The target was the iron-sulfur cluster assembly protein CyaY.

Target sequence: MSDPPPSSAAPAAGPSEARPLSDSEFHARANAILAAIEAALDRWLQADEIDIDGQRTGGLLELVFPGGGKVVVNTQPPLHELWLAARTGGYHFRLVDGRWVDSRSGGEFFAMLSREISAQAGRPLAIEPPA

Starting nanobody, numbered sequentially along the chain: QLQLVETGGGLVKPGGSLRLSCVVSGFSVSDNDMAWVRQAPGKELEWVSSIKAKDGSTYYEDSVKGRFTISTDNAKNTLYLQMSSLKPEDTAVYYCAREATKRIGGMRFYSHWGQGTQVTVSS

Here is the predicted structure of the unmutated complex.
Amino acid sequence: MSDPPPSSAAPAAGPSEARPLSDSEFHARANAILAAIEAALDRWLQADEIDIDGQRTGGLLELVFPGGGKVVVNTQPPLHELWLAARTGGYHFRLVDGRWVDSRSGGEFFAMLSREISAQAGRPLAIEPPA
Amino acid sequence: QLQLVETGGGLVKPGGSLRLSCVVSGFSVSDNDMAWVRQAPGKELEWVSSIKAKDGSTYYEDSVKGRFTISTDNAKNTLYLQMSSLKPEDTAVYYCAREATKRIGGMRFYSHWGQGTQVTVSS
Repeated sequence: MSDPPPSSAAPAAGPSEARPLSDSEFHARANAILAAIEAALDRWLQADEIDIDGQRTGGLLELVFPGGGKVVVNTQPPLHELWLAARTGGYHFRLVDGRWVDSRSGGEFFAMLSREISAQAGRPLAIEPPA
Repeated sequence: QLQLVETGGGLVKPGGSLRLSCVVSGFSVSDNDMAWVRQAPGKELEWVSSIKAKDGSTYYEDSVKGRFTISTDNAKNTLYLQMSSLKPEDTAVYYCAREATKRIGGMRFYSHWGQGTQVTVSS
């Protein structure tokens, strides 16, 4: 008895529960996000905007800002979640209809990440979802 | 090509014992902080135990102290969790994880995870 029944009968059974993101799909999407963040750091450095050091180990990406502040993005494969840790707190995102959404606030991952990065950097910076 | 593979879970009656194993490839358990993390049905992930690479020191969540023992066998590149005096509250999926060496605000971070092994404690 592994999978729930098809969700065609009830609107509340959204795709996030019935057809699940496979482990391999989760890793592919999460790694693309971490790579997109690393690419943004590299672009900002090459443009002489800011030097944020991105340190990647597996599913963990630590951003170290000038002045020593940190933001961490960490995959949580057992839950199929992305976690964001910053001074303001920890946020937990699940994939819902193509967007990574924080379970408490409903906020979207890239918007919230961009906000936290901008706060640490002291200037507006944005990271867009991968293409 | 990093892999962590847990085995040893199963169904056990209250008061029983199990030993979980995590066979690691792609890095050495002796050079890395390692942890067991569990998720009970409907609950968030809970750190259970860690073993430090530096000096072999072990640490336990309060509810498992005295009942669970974390250890390694470096020759087999394997992490263990010996569980005894099991309670229904220990029912969970148990994950082996590589613990990151740095923390922010006391939070624990994990760079790599196994697929988990189910432990069910039920009469």

All structures and effects described here came from a model's prediction of the interface, not from measurement.

## Mutant 1: R98Y+I104V

With R98Y+I104V, computed binding went down. Both positions lay in the binder's CDR3, where Arg98 had only grazed target Thr57 and Ile104 had rested against target Lys70 and Val72. Valine is a carbon shorter than isoleucine, and tyrosine replaces a flexible cation with a ring. The mutant could not be placed reliably on CyaY, and either substitution may have been responsible.

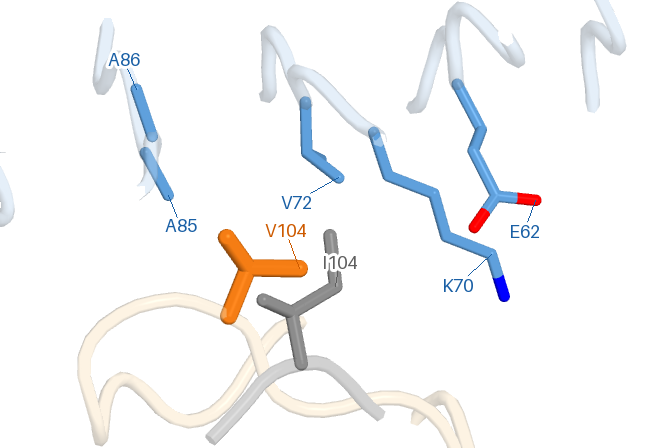
I104V, with the old side chain in gray, the new one in orange, and target residues including Lys70 and Val72 in blue. Here and below, any dashes link polar atoms that lie close in one sampled model; the description keeps to bonds found in a majority of the models.

## Mutant 2: Y110T

Y110T made a poorer predicted binder than the starting design. Tyr110, in CDR3, had formed a backbone hydrogen bond with target Asn74, and the mutant's position on the target was uncertain. Threonine can offer the same main-chain atoms, so that bond alone did not explain the loss.

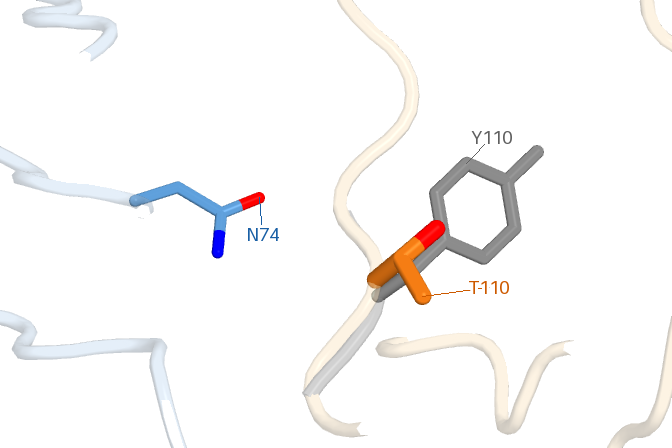
Y110T beside target Asn74.

## Mutant 3: I104L+F109G

Predicted binding was reduced by I104L+F109G. The ring of CDR3 Phe109 had covered Leu60, Val72, Asn74 and Ala85 on the target's strands, next to the Ile104 contact on target Lys70 and Val72. No dependable complex emerged. Stripping a ring from this largely nonpolar patch seemed the likelier cause, although the pair did not separate the two effects.

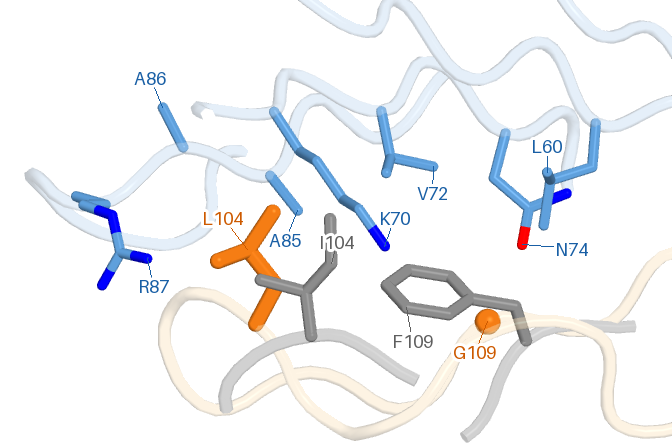
I104L+F109G among target residues including Leu60, Val72, Asn74 and Ala85.

## Mutant 4: S28T

S28T left predicted binding essentially unchanged. Neither serine nor threonine at this CDR1 position kept in touch with CyaY, so the added methyl group presumably had nothing to act on. Framework Leu45 picked up a contact with target Pro78 without evident benefit, and the starting sequence remained the working design.

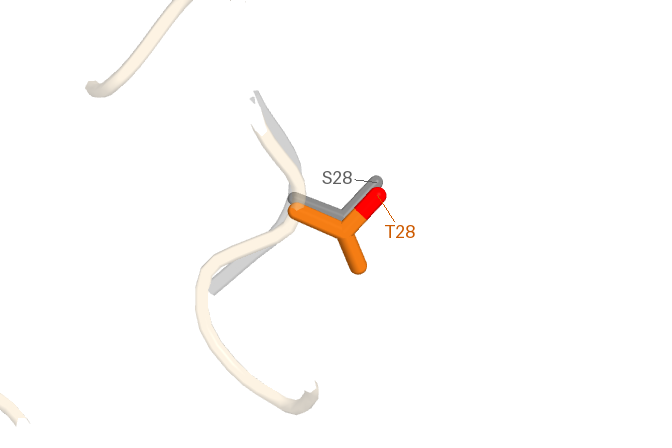
S28T, with no target residue near enough to be drawn.

## Mutant 5: Y110F+S111D

Y110F+S111D sent computed binding down sharply. Beside the backbone bond from binder Tyr110 to target Asn74, CDR3 Ser111 had lain against target Thr57 and paired its main chain with that of target Gly59. The mutant had no trustworthy docking. A carboxylate may be costly in such close quarters, but the lost tyrosine hydroxyl could also have contributed.

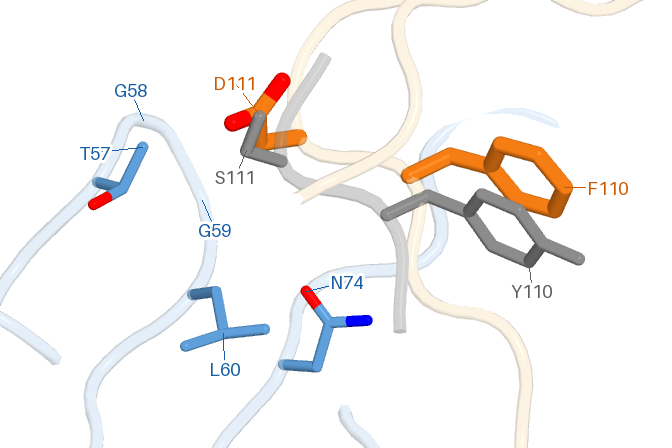
Y110F+S111D near target Thr57, Gly59 and Asn74.

## Mutant 6: F109W+S111G

The F109W+S111G mutant was a much poorer predicted binder. Tryptophan enlarged the ring that had sat over target Leu60 and Val72, while glycine removed the side chain next to target Thr57. Crowding at one site and a looser backbone at the other were both plausible, but the modelled complex was too uncertain to show either.

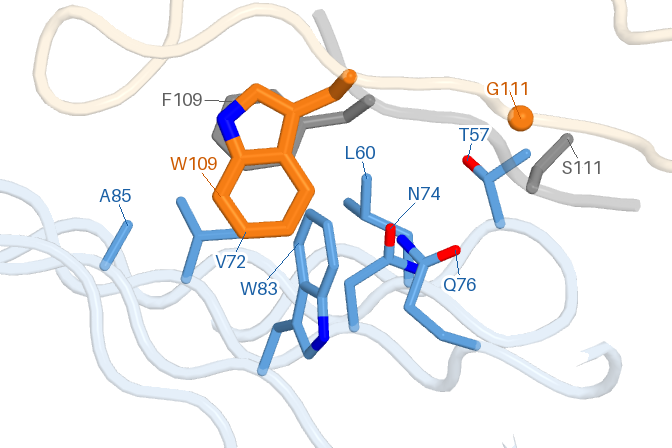
F109W+S111G with target residues including Thr57, Leu60, Val72 and Trp83.

## Mutant 7: A100W

Computed binding stayed about level with A100W. Ala100 in CDR3 had scarcely reached target Leu60, whereas tryptophan lay against both Thr57 and Leu60 of CyaY, and binder Leu45 again met target Pro78. The added contact brought no clear gain, perhaps because accommodating the indole cost as much as it returned. The substitution was not kept.

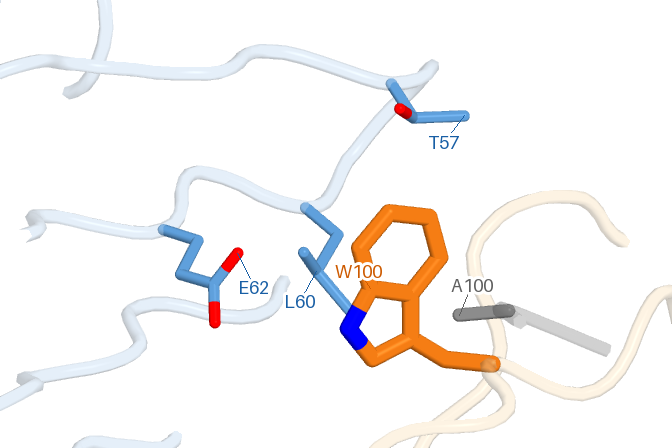
A100W next to target Thr57, Leu60 and Glu62.

## Mutant 8: F109Y

F109Y reduced predicted binding. It added only a hydroxyl to the ring facing target Leu60, Val72, Asn74 and Ala85, yet the nanobody no longer had a well-defined placement. A buried hydroxyl needs a hydrogen-bond partner to repay the water it sheds, and this patch may have offered neither the room nor a well-placed partner.

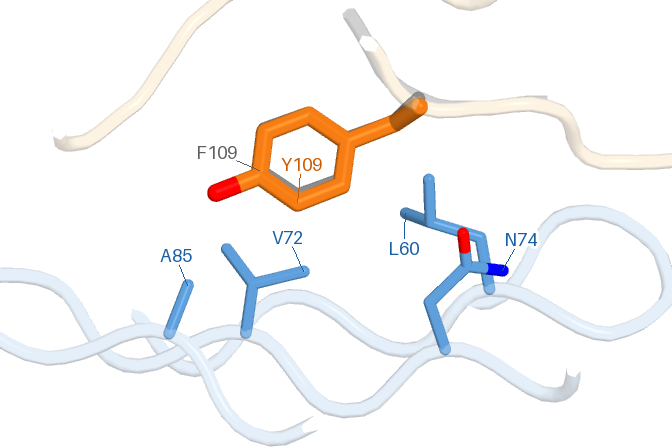
F109Y with target Leu60, Val72, Asn74 and Ala85.

## Mutant 9: S111G

With S111G alone, computed binding went down. Serine had touched target Thr57 and shared a main-chain hydrogen bond with target Gly59, while the mutant's contacts could not be assigned. Glycine can make that bond too, so lost packing or extra flexibility was the likelier reason. The drop was smaller than for F109W+S111G, suggesting that tryptophan had done harm of its own there.

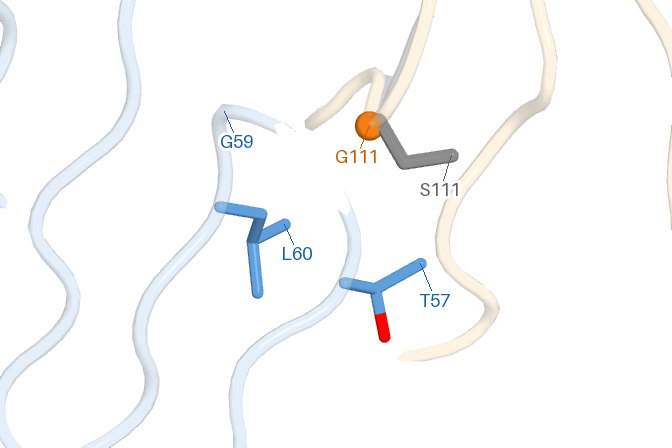
S111G near target Thr57, Gly59 and Leu60.

## Mutant 10: G105Q

With G105Q, computed binding went up sharply. Gly105 in CDR3 had made no lasting contact, whereas glutamine formed a hydrogen bond to the backbone of Arg87 in a target loop. Its long, neutral amide is well suited to reaching an exposed main chain and probably gave CDR3 another anchor. Replacing glycine may also have steadied the binder's loop. This mutant became the working design.

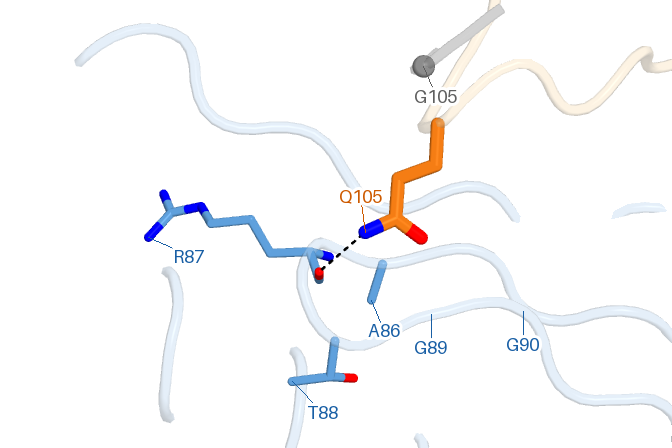
G105Q alongside target residues Ala86 to Gly90, including Arg87.

## Mutant 11: I104K

Adding I104K greatly reduced predicted binding. In the working design, Ile104 had nestled against target Lys70, Val71, Val72 and Ala85. Lysine kept target Ala85 and reached Ala86 but left the other three behind. A positive charge was probably a poor match for a nonpolar surface bordered by the target's own Lys70.

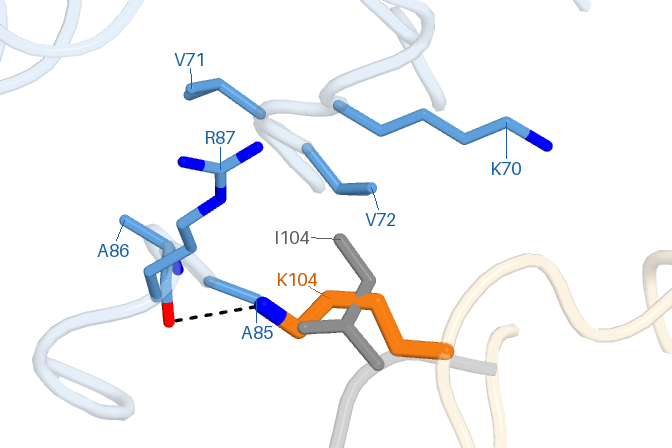
I104K among target residues including Lys70, Val72, Ala85 and Ala86.

## Mutant 12: F109I

F109I gave a much poorer predicted binder than the working design. Phenylalanine had spanned target Leu60, Val72, Asn74 and Ala85, and with isoleucine no convincing arrangement was found. Hydrophobicity alone seemed insufficient, since a shorter, branched side chain cannot reproduce the reach and flat face of a ring.

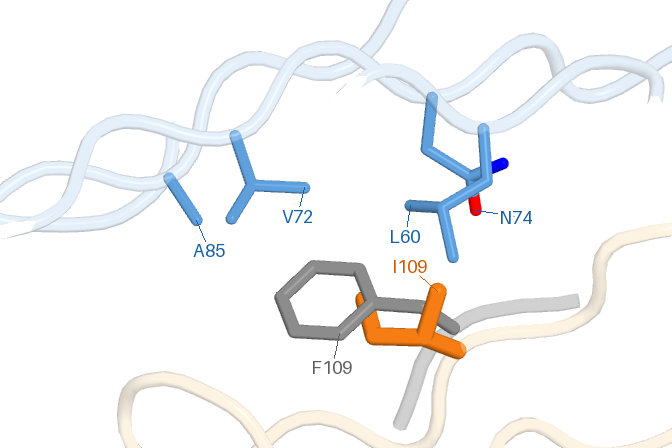
F109I beside target Leu60, Val72, Asn74 and Ala85.

## Mutant 13: Y110S

Computed binding fell a long way with Y110S. The backbone hydrogen bond to target Asn74 survived, and binder Gln105 even gained a contact with target Gly89, so the contacts did not account for the result. Taken with Y110T, it suggested that a small polar side chain here supports the CDR3 conformation less well than a larger one.

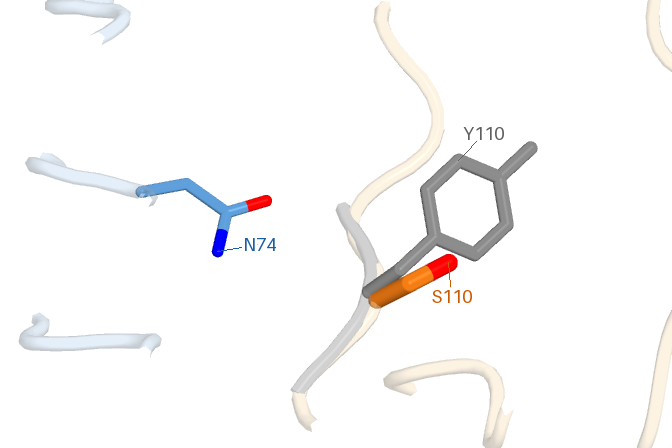
Y110S next to target Asn74.

## Mutant 14: I104L+Y110M

Predicted binding was improved by I104L+Y110M. Leu104 lay on target Ala85 and Ala86, giving up isoleucine's contacts with target Lys70, Val71 and Val72, and Met110 preserved the backbone bond to target Asn74. Binder Lys102 also gained a hydrogen bond to target Gln55 and no longer sat close to the like charge of target Lys70.

Leucine touched the same two alanines as lysine had in I104K, and its nonpolar side chain should suit them better. Still, neither substitution was tested alone, so the gain belonged to the pair. Both joined G105Q in the working design.

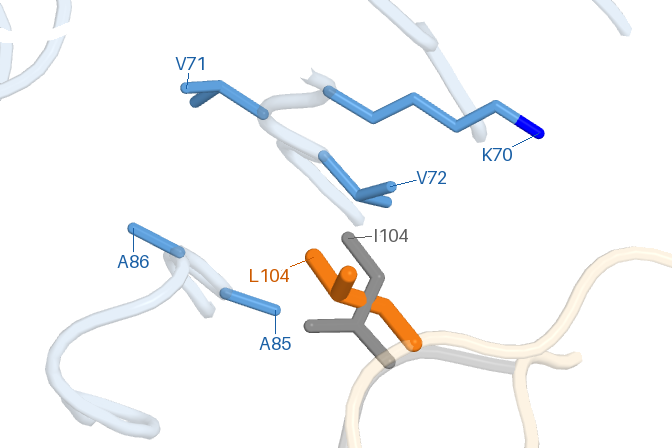
I104L with target Lys70, Val71, Val72, Ala85 and Ala86.

## Mutant 15: F109L

On this background, F109L drove computed binding down steeply. Where phenylalanine had touched target Leu60, Val72, Asn74 and Ala85, leucine held on to Leu60 only. The smaller aliphatic side chain apparently could not bridge the neighbouring strands.

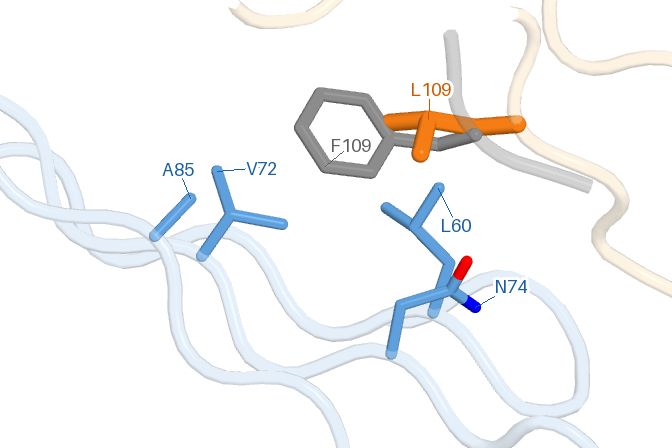
F109L near target Leu60, Val72, Asn74 and Ala85.

## Mutant 16: F109M

The F109M mutant was a far poorer predicted binder. Methionine retained target Leu60, Val72 and Asn74 but lost Ala85. Binder Gln105 gained packing and a hydrogen bond at target Ala86, while binder Lys102 lost its bond to target Gln55 and returned to the vicinity of target Lys70. A flexible chain could thus reach much of the patch, but it seemed not to fill it or organize CDR3 as the ring did.

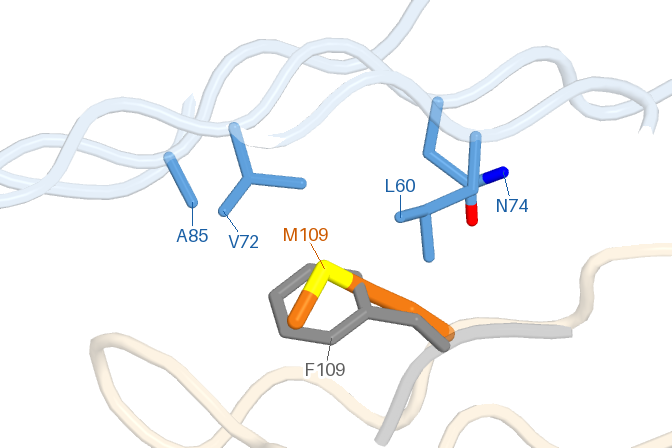
F109M among target Leu60, Val72, Asn74 and Ala85.

## Mutant 17: F109L+S111F

F109L+S111F strongly reduced predicted binding. It took the ring away from target Leu60 and Val72 and introduced one where serine had closely approached target Thr57 and Gly59. The resulting complex was too uncertain to interpret. F109L was already very damaging alone, so little could be concluded about S111F.

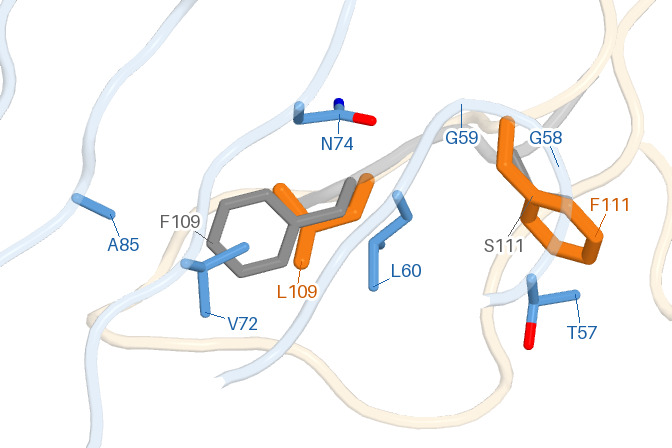
F109L+S111F with target residues including Thr57, Gly59, Leu60 and Val72.

## Mutant 18: K102L

K102L produced a better predicted binder. Lys102 in CDR3 had hydrogen-bonded to target Gln55 and formed a salt bridge with target Glu62. Leucine gave up both polar interactions but stayed against Glu62 and added target Leu60 and Val72, the residues already under binder Phe109. Exposed salt bridges often contribute little net energy, so extending this nonpolar cluster, and removing a charge from the neighbourhood of target Lys70, probably counted for more. The substitution was kept.

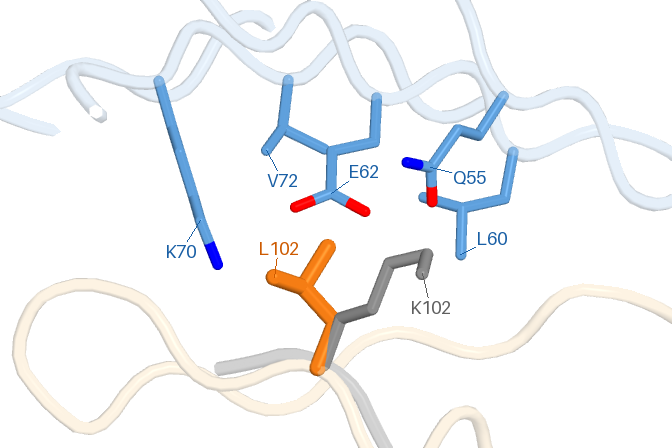
K102L near target Gln55, Leu60, Glu62, Lys70 and Val72.

## The final design and what CyaY favored

The best design carried K102L+I104L+G105Q+Y110M. It was a far better predicted binder than the start, and its interface was modelled with confidence.

Final sequence: QLQLVETGGGLVKPGGSLRLSCVVSGFSVSDNDMAWVRQAPGKELEWVSSIKAKDGSTYYEDSVKGRFTISTDNAKNTLYLQMSSLKPEDTAVYYCAREATLRLQGMRFMSHWGQGTQVTVSS

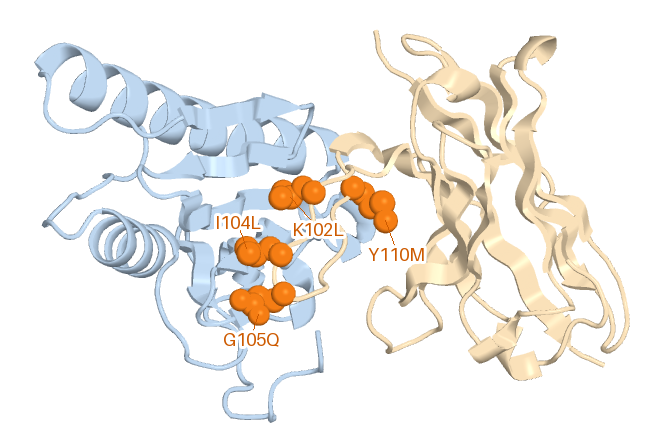
The whole final complex, with CyaY in pale blue, the nanobody in pale orange and the side chains that differ from the start as orange spheres.

The predictions favored a CDR3 that laid nonpolar side chains across the target's strands. At the centre, binder Phe109 covered target Leu60, Val72, Asn74, Trp83 and Ala85. Around it, binder Leu102 met target Leu60, Glu62 and Val72, binder Leu104 met target Ala85 and Ala86, and binder Met107 met target Trp83 and Ala85.

Hydrogen bonds involving the main chain flanked this cluster. The predictions preferred glutamine to glycine at binder position 105, although its bond to the target Arg87 backbone, seen on introduction, was not among the final design's steady contacts. They favored serine at 111, against target Thr57 and Gly59, and a large, mostly nonpolar residue such as methionine or tyrosine at 110, bonded to target Asn74. Binder His112 lay on target Thr57 and Gly58, and framework Leu45, Tyr95 and Trp113 covered the target's helical stretch from Pro77 to Leu79. These four residues and Met107 were never varied.

The changes to avoid, on these predictions, were replacing Phe109 even conservatively, putting lysine at 104, shrinking 110 to serine or threonine, and placing glycine at 111. Extra bulk at 100 and a small change at 28 made no clear difference.